# Mutating a minibinder against dUTP diphosphatase

The target is dUTP diphosphatase from Desulfovibrionales.

Target sequence: MRKIDVNVKFLHEVWKENTLEYATPHSAGLDLRACIDEEDLEISPGERATIPAGIAIEVCDPSMAGYIFSRSGLGTKEGLTVSQGVGVIDPDYRGEIKVSLLNTSNEVRKIQRGQRIAQLVFMPIFQGIINPVEELGSTDRGVGGFGSTGKL

Starting binder: MEALLKFLSEFRDGQIVAYNYYKKKVEANRDKFSEETLAQLEGLLEKFEAVLDRMKEVGDSGPKDVAAFEKDIVRFIQLNINIQLDLEELLN

Computed backbone of the complex, before any changes:
Amino acid sequence: MRKIDVNVKFLHEVWKENTLEYATPHSAGLDLRACIDEEDLEISPGERATIPAGIAIEVCDPSMAGYIFSRSGLGTKEGLTVSQGVGVIDPDYRGEIKVSLLNTSNEVRKIQRGQRIAQLVFMPIFQGIINPVEELGSTDRGVGGFGSTGKL
Amino acid sequence: MEALLKFLSEFRDGQIVAYNYYKKKVEANRDKFSEETLAQLEGLLEKFEAVLDRMKEVGDSGPKDVAAFEKDIVRFIQLNINIQLDLEELLN
């Protein structure tokens, strides 16, 4: 598995009692934890909460970015997902990582201090070189999107 | 490869939850939208479902090349973000 250097600044006492590490050799993501000062935080149905993760990062490879994803158990059981599906951490962002959770359920949900709330995954990023054109080339998929095929 | 496959599966599970939430929200508020807006919302939900189906298909077929698989995952991330941003704009 490819490895990259990531500098981490710990900003909250939660990380004095917990280690930011991969759970298994095959884990794609690091578990982020709720670094709130209250014992817990409630999220009402349909509401969002922005939860500090108590870290700031520097990815030491400029072709890589950090991405924040939902934990499947928290999503499938509790209905708490990362807002817009994914949080993107720009390579030059040095502020505290914050996780926005949307409560998709019909019940009030509770996040406890130190609870695992999301995953941090590192993946390649690309900058596009923008070439304005009048027309686009044809493809088998056309404008139909994924799973569509058509003859042009 | 095993870690990326697990990630894709977990990512998709979370996106299914989001998909179901938006689908319910559109259905519960159908009478509040113009025909044009409702068509746009339903088109976005259809696109969302198609992306979820493609994510499953890619995960099940077992990609042969790690670099190609990483590119597919990045594309899925972008599509999920854009679809949800468009849904949020129309619902608000």

Every structure here is model-generated, and every effect on binding is predicted from those models rather than measured.

1. What happens when we mutate Glu70 to Gln in the binder's third helix? Predicted binding is reduced, and the starting design remains the running best. Glu70 only grazes the target's Pro124, and the variant cannot be placed reliably. The negative charge may matter, but that faint contact does not explain why.

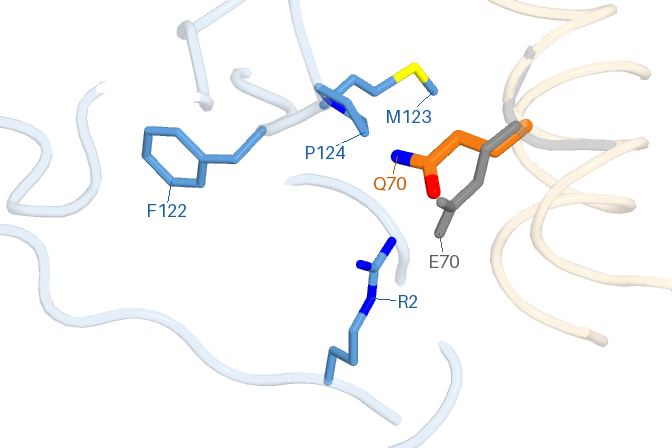
Binder Glu70 to Gln is overlaid on the earlier pose, with the old side chain gray, the new one orange, and target Arg2, Met123 and Pro124 blue. Dashes in these pictures mark polar contacts in a single prediction; a bond that most other predictions lack is treated as absent in the text.

2. What about Phe11 to Trp with Tyr21 to Lys, both in the first helix? The calculation strongly disfavors the pair. Phe11 rests on the target's Phe69, and Tyr21 on its Leu102 and Thr104, while the variant finds no convincing pose. A bigger ring may crowd one site, or a charged chain may poorly replace the ring at the other.

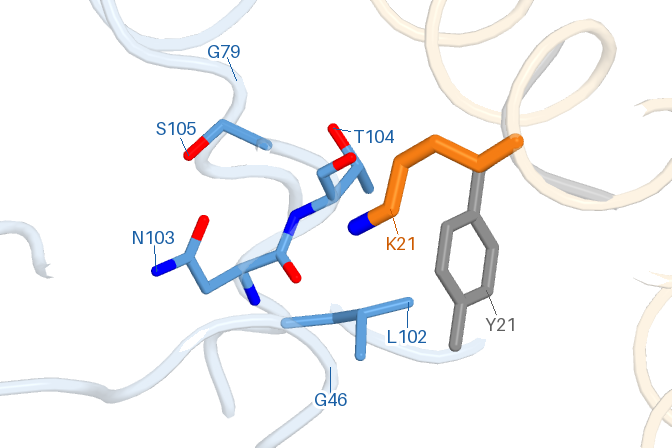
Binder Tyr21 to Lys is overlaid on the earlier pose near target Leu102 and Thr104.

3. How do Phe7 to Gly and Arg75 to Leu fare together? They score far below the running best, with an uncertain pose. Arg75, in the third helix, has no lasting partner on the target, whereas Phe7 covers target Ala28, Phe69 and Val121. Glycine is the likelier culprit, since it strips away that hydrophobic cover and tends to loosen helices.

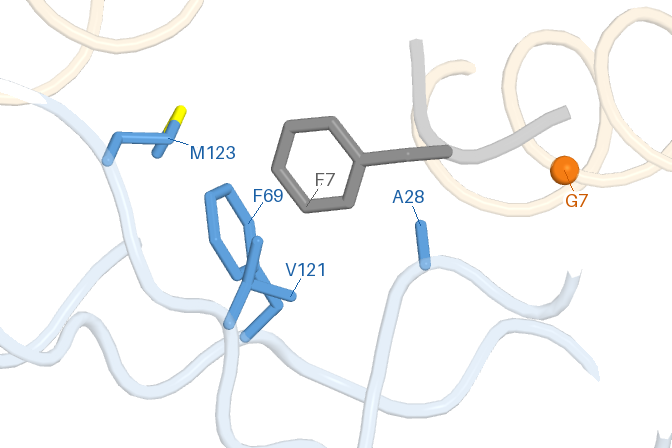
Binder Phe7 to Gly is shown with target Ala28, Phe69 and Val121.

4. What does Gly14 to Asn do in the first helix? It is expected to enhance affinity and joins the running best. Glycine merely brushes the target's Thr81, while asparagine settles against its Ser70, plausibly filling a polar gap. The gain comes even though binder Ala3 leaves target Ala28, Phe7 leaves target Val121, and Glu10 loses its hydrogen bond to target Gln119.

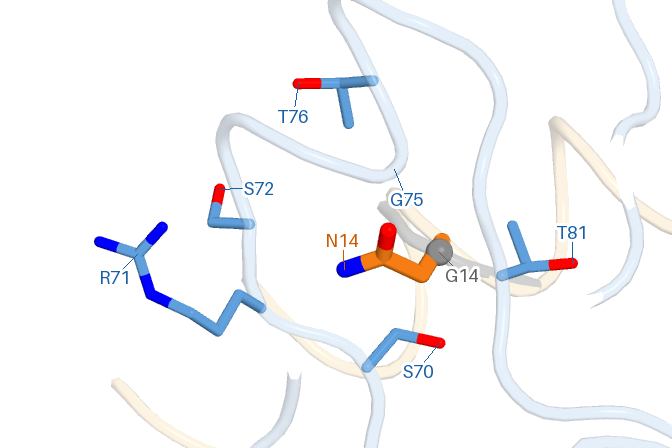
Binder Gly14 to Asn appears among target Ser70, Thr76 and Thr81.

5. What follows from Lys71 to Gln with Gln84 to Ile, in the binder's third helix? Predicted binding is improved, and both mutations are carried forward. Gln71 reaches the target's Phe126, where lysine has no stable contact. Ile84 gives up a hydrogen bond to the backbone of target Gly85 but still lies against the target's own Gln84. Better packing at either site could be responsible.

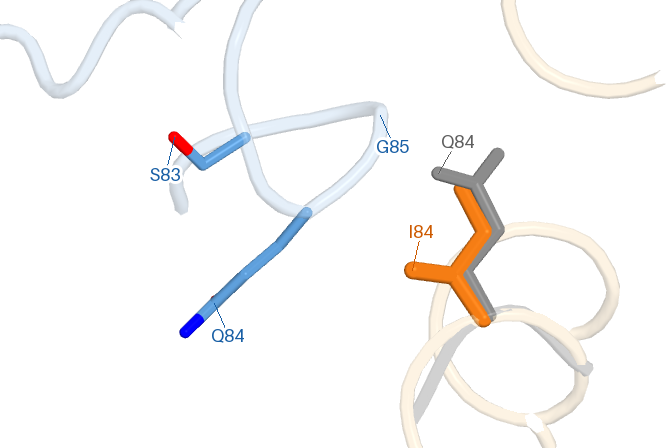
Binder Gln84 to Ile is shown beside target Ser83, Gln84 and Gly85.

6. Where do Tyr21 to Ile and Val74 to Asp take us? Far below the running best, with no dependable pose. Tyr21 lies across target Leu102 and Thr104, and Val74, in the third helix, meets target Met123. Isoleucine may lack the ring's reach, and aspartate would put a charge beside a nonpolar side chain. This step cannot separate the two.

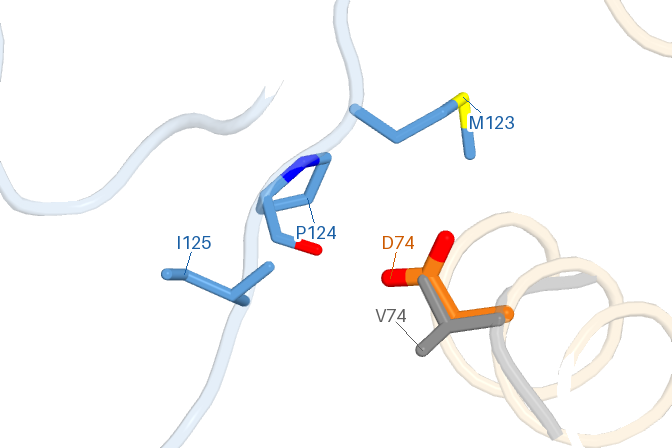
Binder Val74 to Asp is overlaid on the earlier pose near target Met123 and Pro124.

7. What would you expect from Glu70 to Leu with Ile84 to Phe? The combination is predicted to diminish binding. In the current running best, Glu70 forms a salt bridge with target Arg2 and leans on Met123 and Pro124, and leucine keeps none of this. Binder Gln71 and Val74 also lose their contacts. Phe84 spreads over target Gln84 and Gly85, apparently too little to compensate.

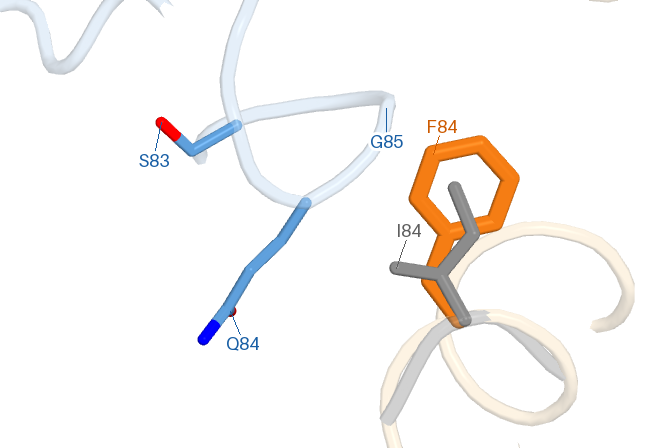
Binder Ile84 to Phe is drawn with target Ser83, Gln84 and Gly85.

8. And Glu70 to Leu alone? Predicted binding is sharply reduced. The salt bridge disappears, and leucine just skims target Pro124. Binder Gln71 and Val74 again part from target Phe126 and Met123, although binder Ile77 picks up the latter. Since this setback exceeds the previous one, Phe84 may have softened that loss, but neither variant is kept.

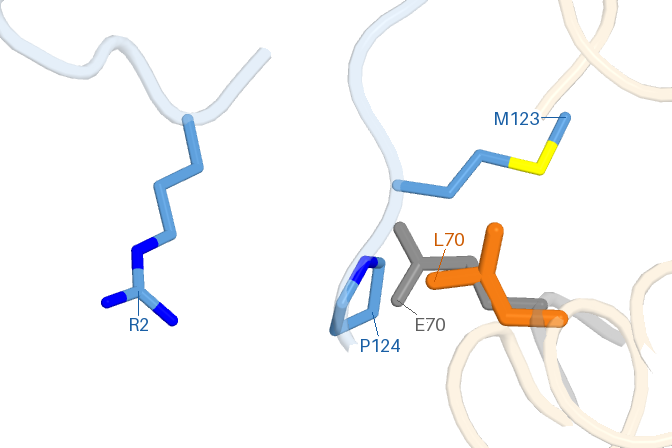
Binder Glu70 to Leu is shown near target Arg2, Met123 and Pro124.

9. How does the binder respond to Asp13 to Trp with Val74 to Pro? The pair is expected to reduce affinity greatly. In the first helix, residue 13 hardly reaches target Thr76 with either side chain. Pro74 trades packing against target Met123 for a glancing touch on Pro124, while binder Ile77 gains contact with Met123. Proline lacks the backbone hydrogen that helices rely on, so it may distort the third helix.

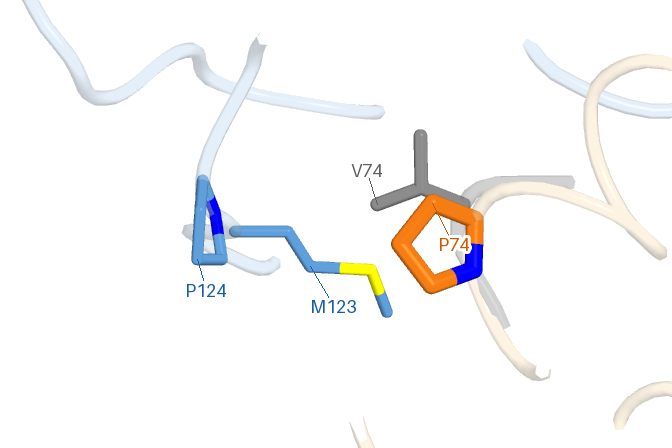
Binder Val74 to Pro appears beside target Met123 and Pro124.

10. What difference does one methylene make, in Asn14 to Gln? The variant scores far below the running best. Glutamine stays on target Ser70 and adds hydrogen bonds to the backbone of Arg71 and Ser72. Yet binder Ala3 loses target His26, and binder Glu10 loses Ser72. The longer chain may win its bonds by displacing the rest of the helix.

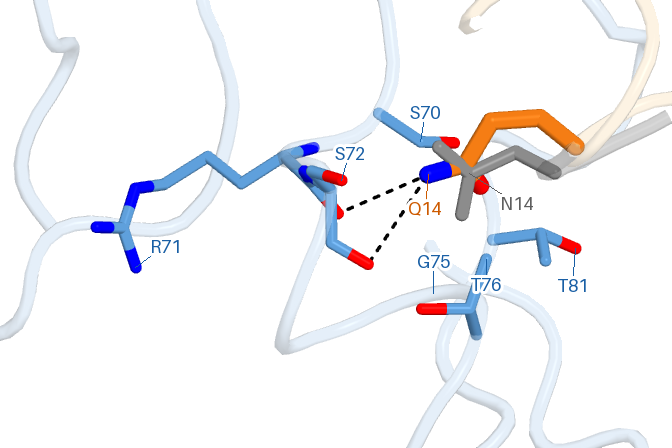
Binder Asn14 to Gln is drawn among target Ser70, Arg71 and Ser72.

11. What of Val17 to Gln with Ile84 to Tyr? They are heavily disfavored by the calculation, which yields no trustworthy pose. Val17, in the first helix, nestles among target Thr76, Thr81 and Thr104, whose methyl groups probably suit a compact nonpolar neighbor. Tyrosine may also fit less well than isoleucine against target Gln84, so the blame cannot be assigned.

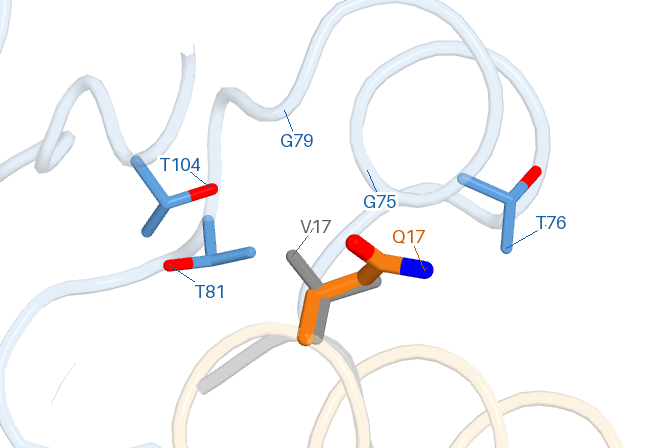
Binder Val17 to Gln is shown with target Thr76, Thr81 and Thr104.

12. How does Asn14 to His compare with the running best? Predicted binding is reduced, so asparagine stays. The ring touches target Ser70, Arg71, Gly75 and Thr76 and hydrogen-bonds to the Arg71 backbone. As with glutamine, however, binder Glu10 comes off target Ser72, suggesting that extra bulk here costs a neighbor its place.

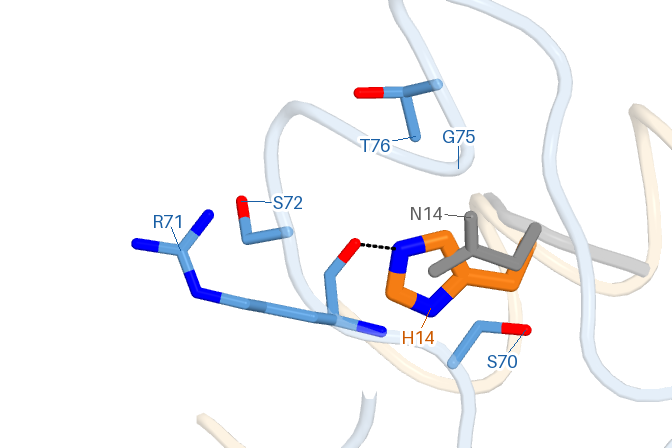
Binder Asn14 to His appears among target Ser70, Arg71, Gly75 and Thr76.

13. What comes of Ala3 to Tyr with Phe7 to Leu, early in the first helix? The pair is predicted to boost binding greatly and enters the running best. Residue 3 moves from target His26 to Met1 and Ala28, while Leu7 keeps target Phe69 and Val121 and adds Ala28. Binder Glu10 regains its hydrogen bond to target Gln119 and Tyr21 reaches target Gly46, though Val74 leaves target Met123. Redistributing bulk may seat the helix better, but neither mutation can be credited alone.

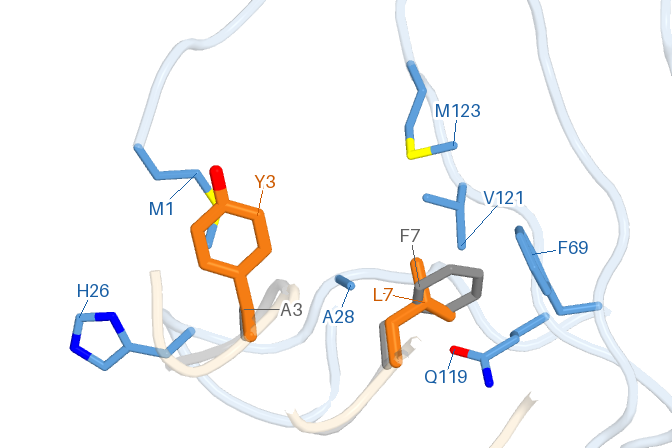
Binder Phe7 to Leu and Ala3 to Tyr are shown with target Met1, Ala28, Phe69 and Val121.

14. What if we pair Leu7 to Phe with Tyr21 to His? Predicted binding falls steeply. Phe7 touches the same target residues as leucine, while the smaller His21 holds target Leu102 and Thr104 but misses Gly46. Hydrogen bonds vanish between binder Glu10 and target Gln119, and between binder Asn14 and the target's Thr76 backbone. Either mutation might unsettle the helix.

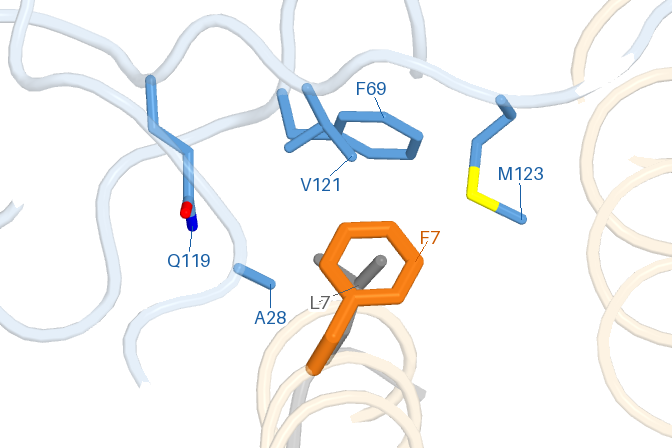
Binder Leu7 to Phe is drawn with target Ala28, Phe69, Gln119 and Val121.

15. How do Tyr22 to Leu and Glu70 to Asp turn out? They score far below the running best. Leu22 loses tyrosine's light touches on target Arg48, Ser83 and Leu102, while Asp70 keeps both the charge and the contact with target Pro124. Binder Phe11 leaves target Val86, Tyr21 leaves target Gly46, and Asn14 loses its bond to target Thr76. The local changes hardly explain so large a drop, and the first helix may have shifted.

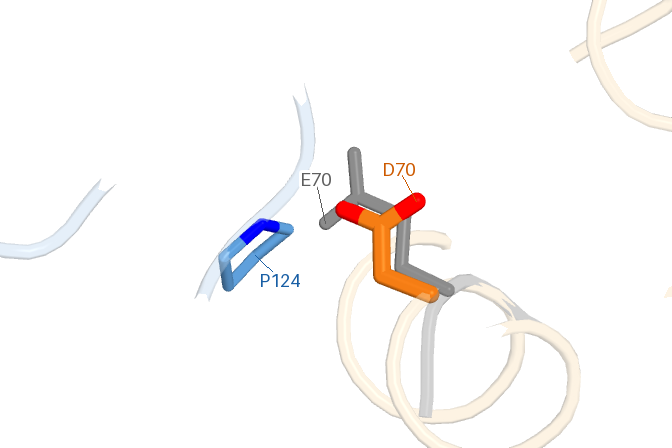
Binder Glu70 to Asp is shown beside target Pro124.

The best design overall comes from step 13 and scores far above the start. It carries Ala3 to Tyr, Phe7 to Leu, Gly14 to Asn, Lys71 to Gln and Gln84 to Ile.

Final binder: MEYLLKLLSEFRDNQIVAYNYYKKKVEANRDKFSEETLAQLEGLLEKFEAVLDRMKEVGDSGPKDVAAFEQDIVRFIQLNINIILDLEELLN

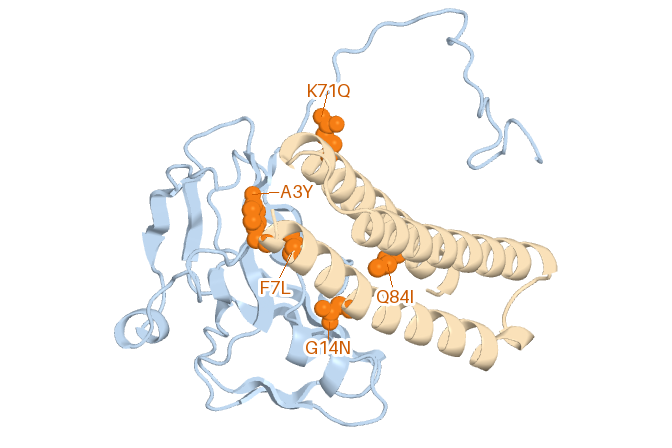
The final complex shows the target in pale blue and the binder in pale orange, with side chains that differ from the start as orange spheres.

So what does this target want from a binder? The predictions favor hydrophobic side chains at the center: Leu7, Phe11, Ile73, Ile77 and Ile81 together cover target Tyr67, Phe69, Val86, Val121 and Met123. Along the first helix, they favor Tyr3 paired with Leu7, a compact Val17 among the target's threonines, and Tyr21 across target Leu102 and Thr104. Position 14 does best with the small, polar asparagine, which leaves Glu10 its place at target Ser72.

Along the third helix, they favor glutamate at 70 and the pairing of Gln71 with Ile84. Ile84 and Leu85 lie against target Gln84, and Glu88, never mutated, forms a salt bridge with target Arg48.

The calculations argue against glutamine or histidine at 14 and against neutralizing Glu70. Less certainly, because these mutations come in pairs, they also disfavor glycine at 7, aspartate or proline at 74, and replacing Val17 or Tyr21. A new contact seems worth little if making it unseats the rest of the interface.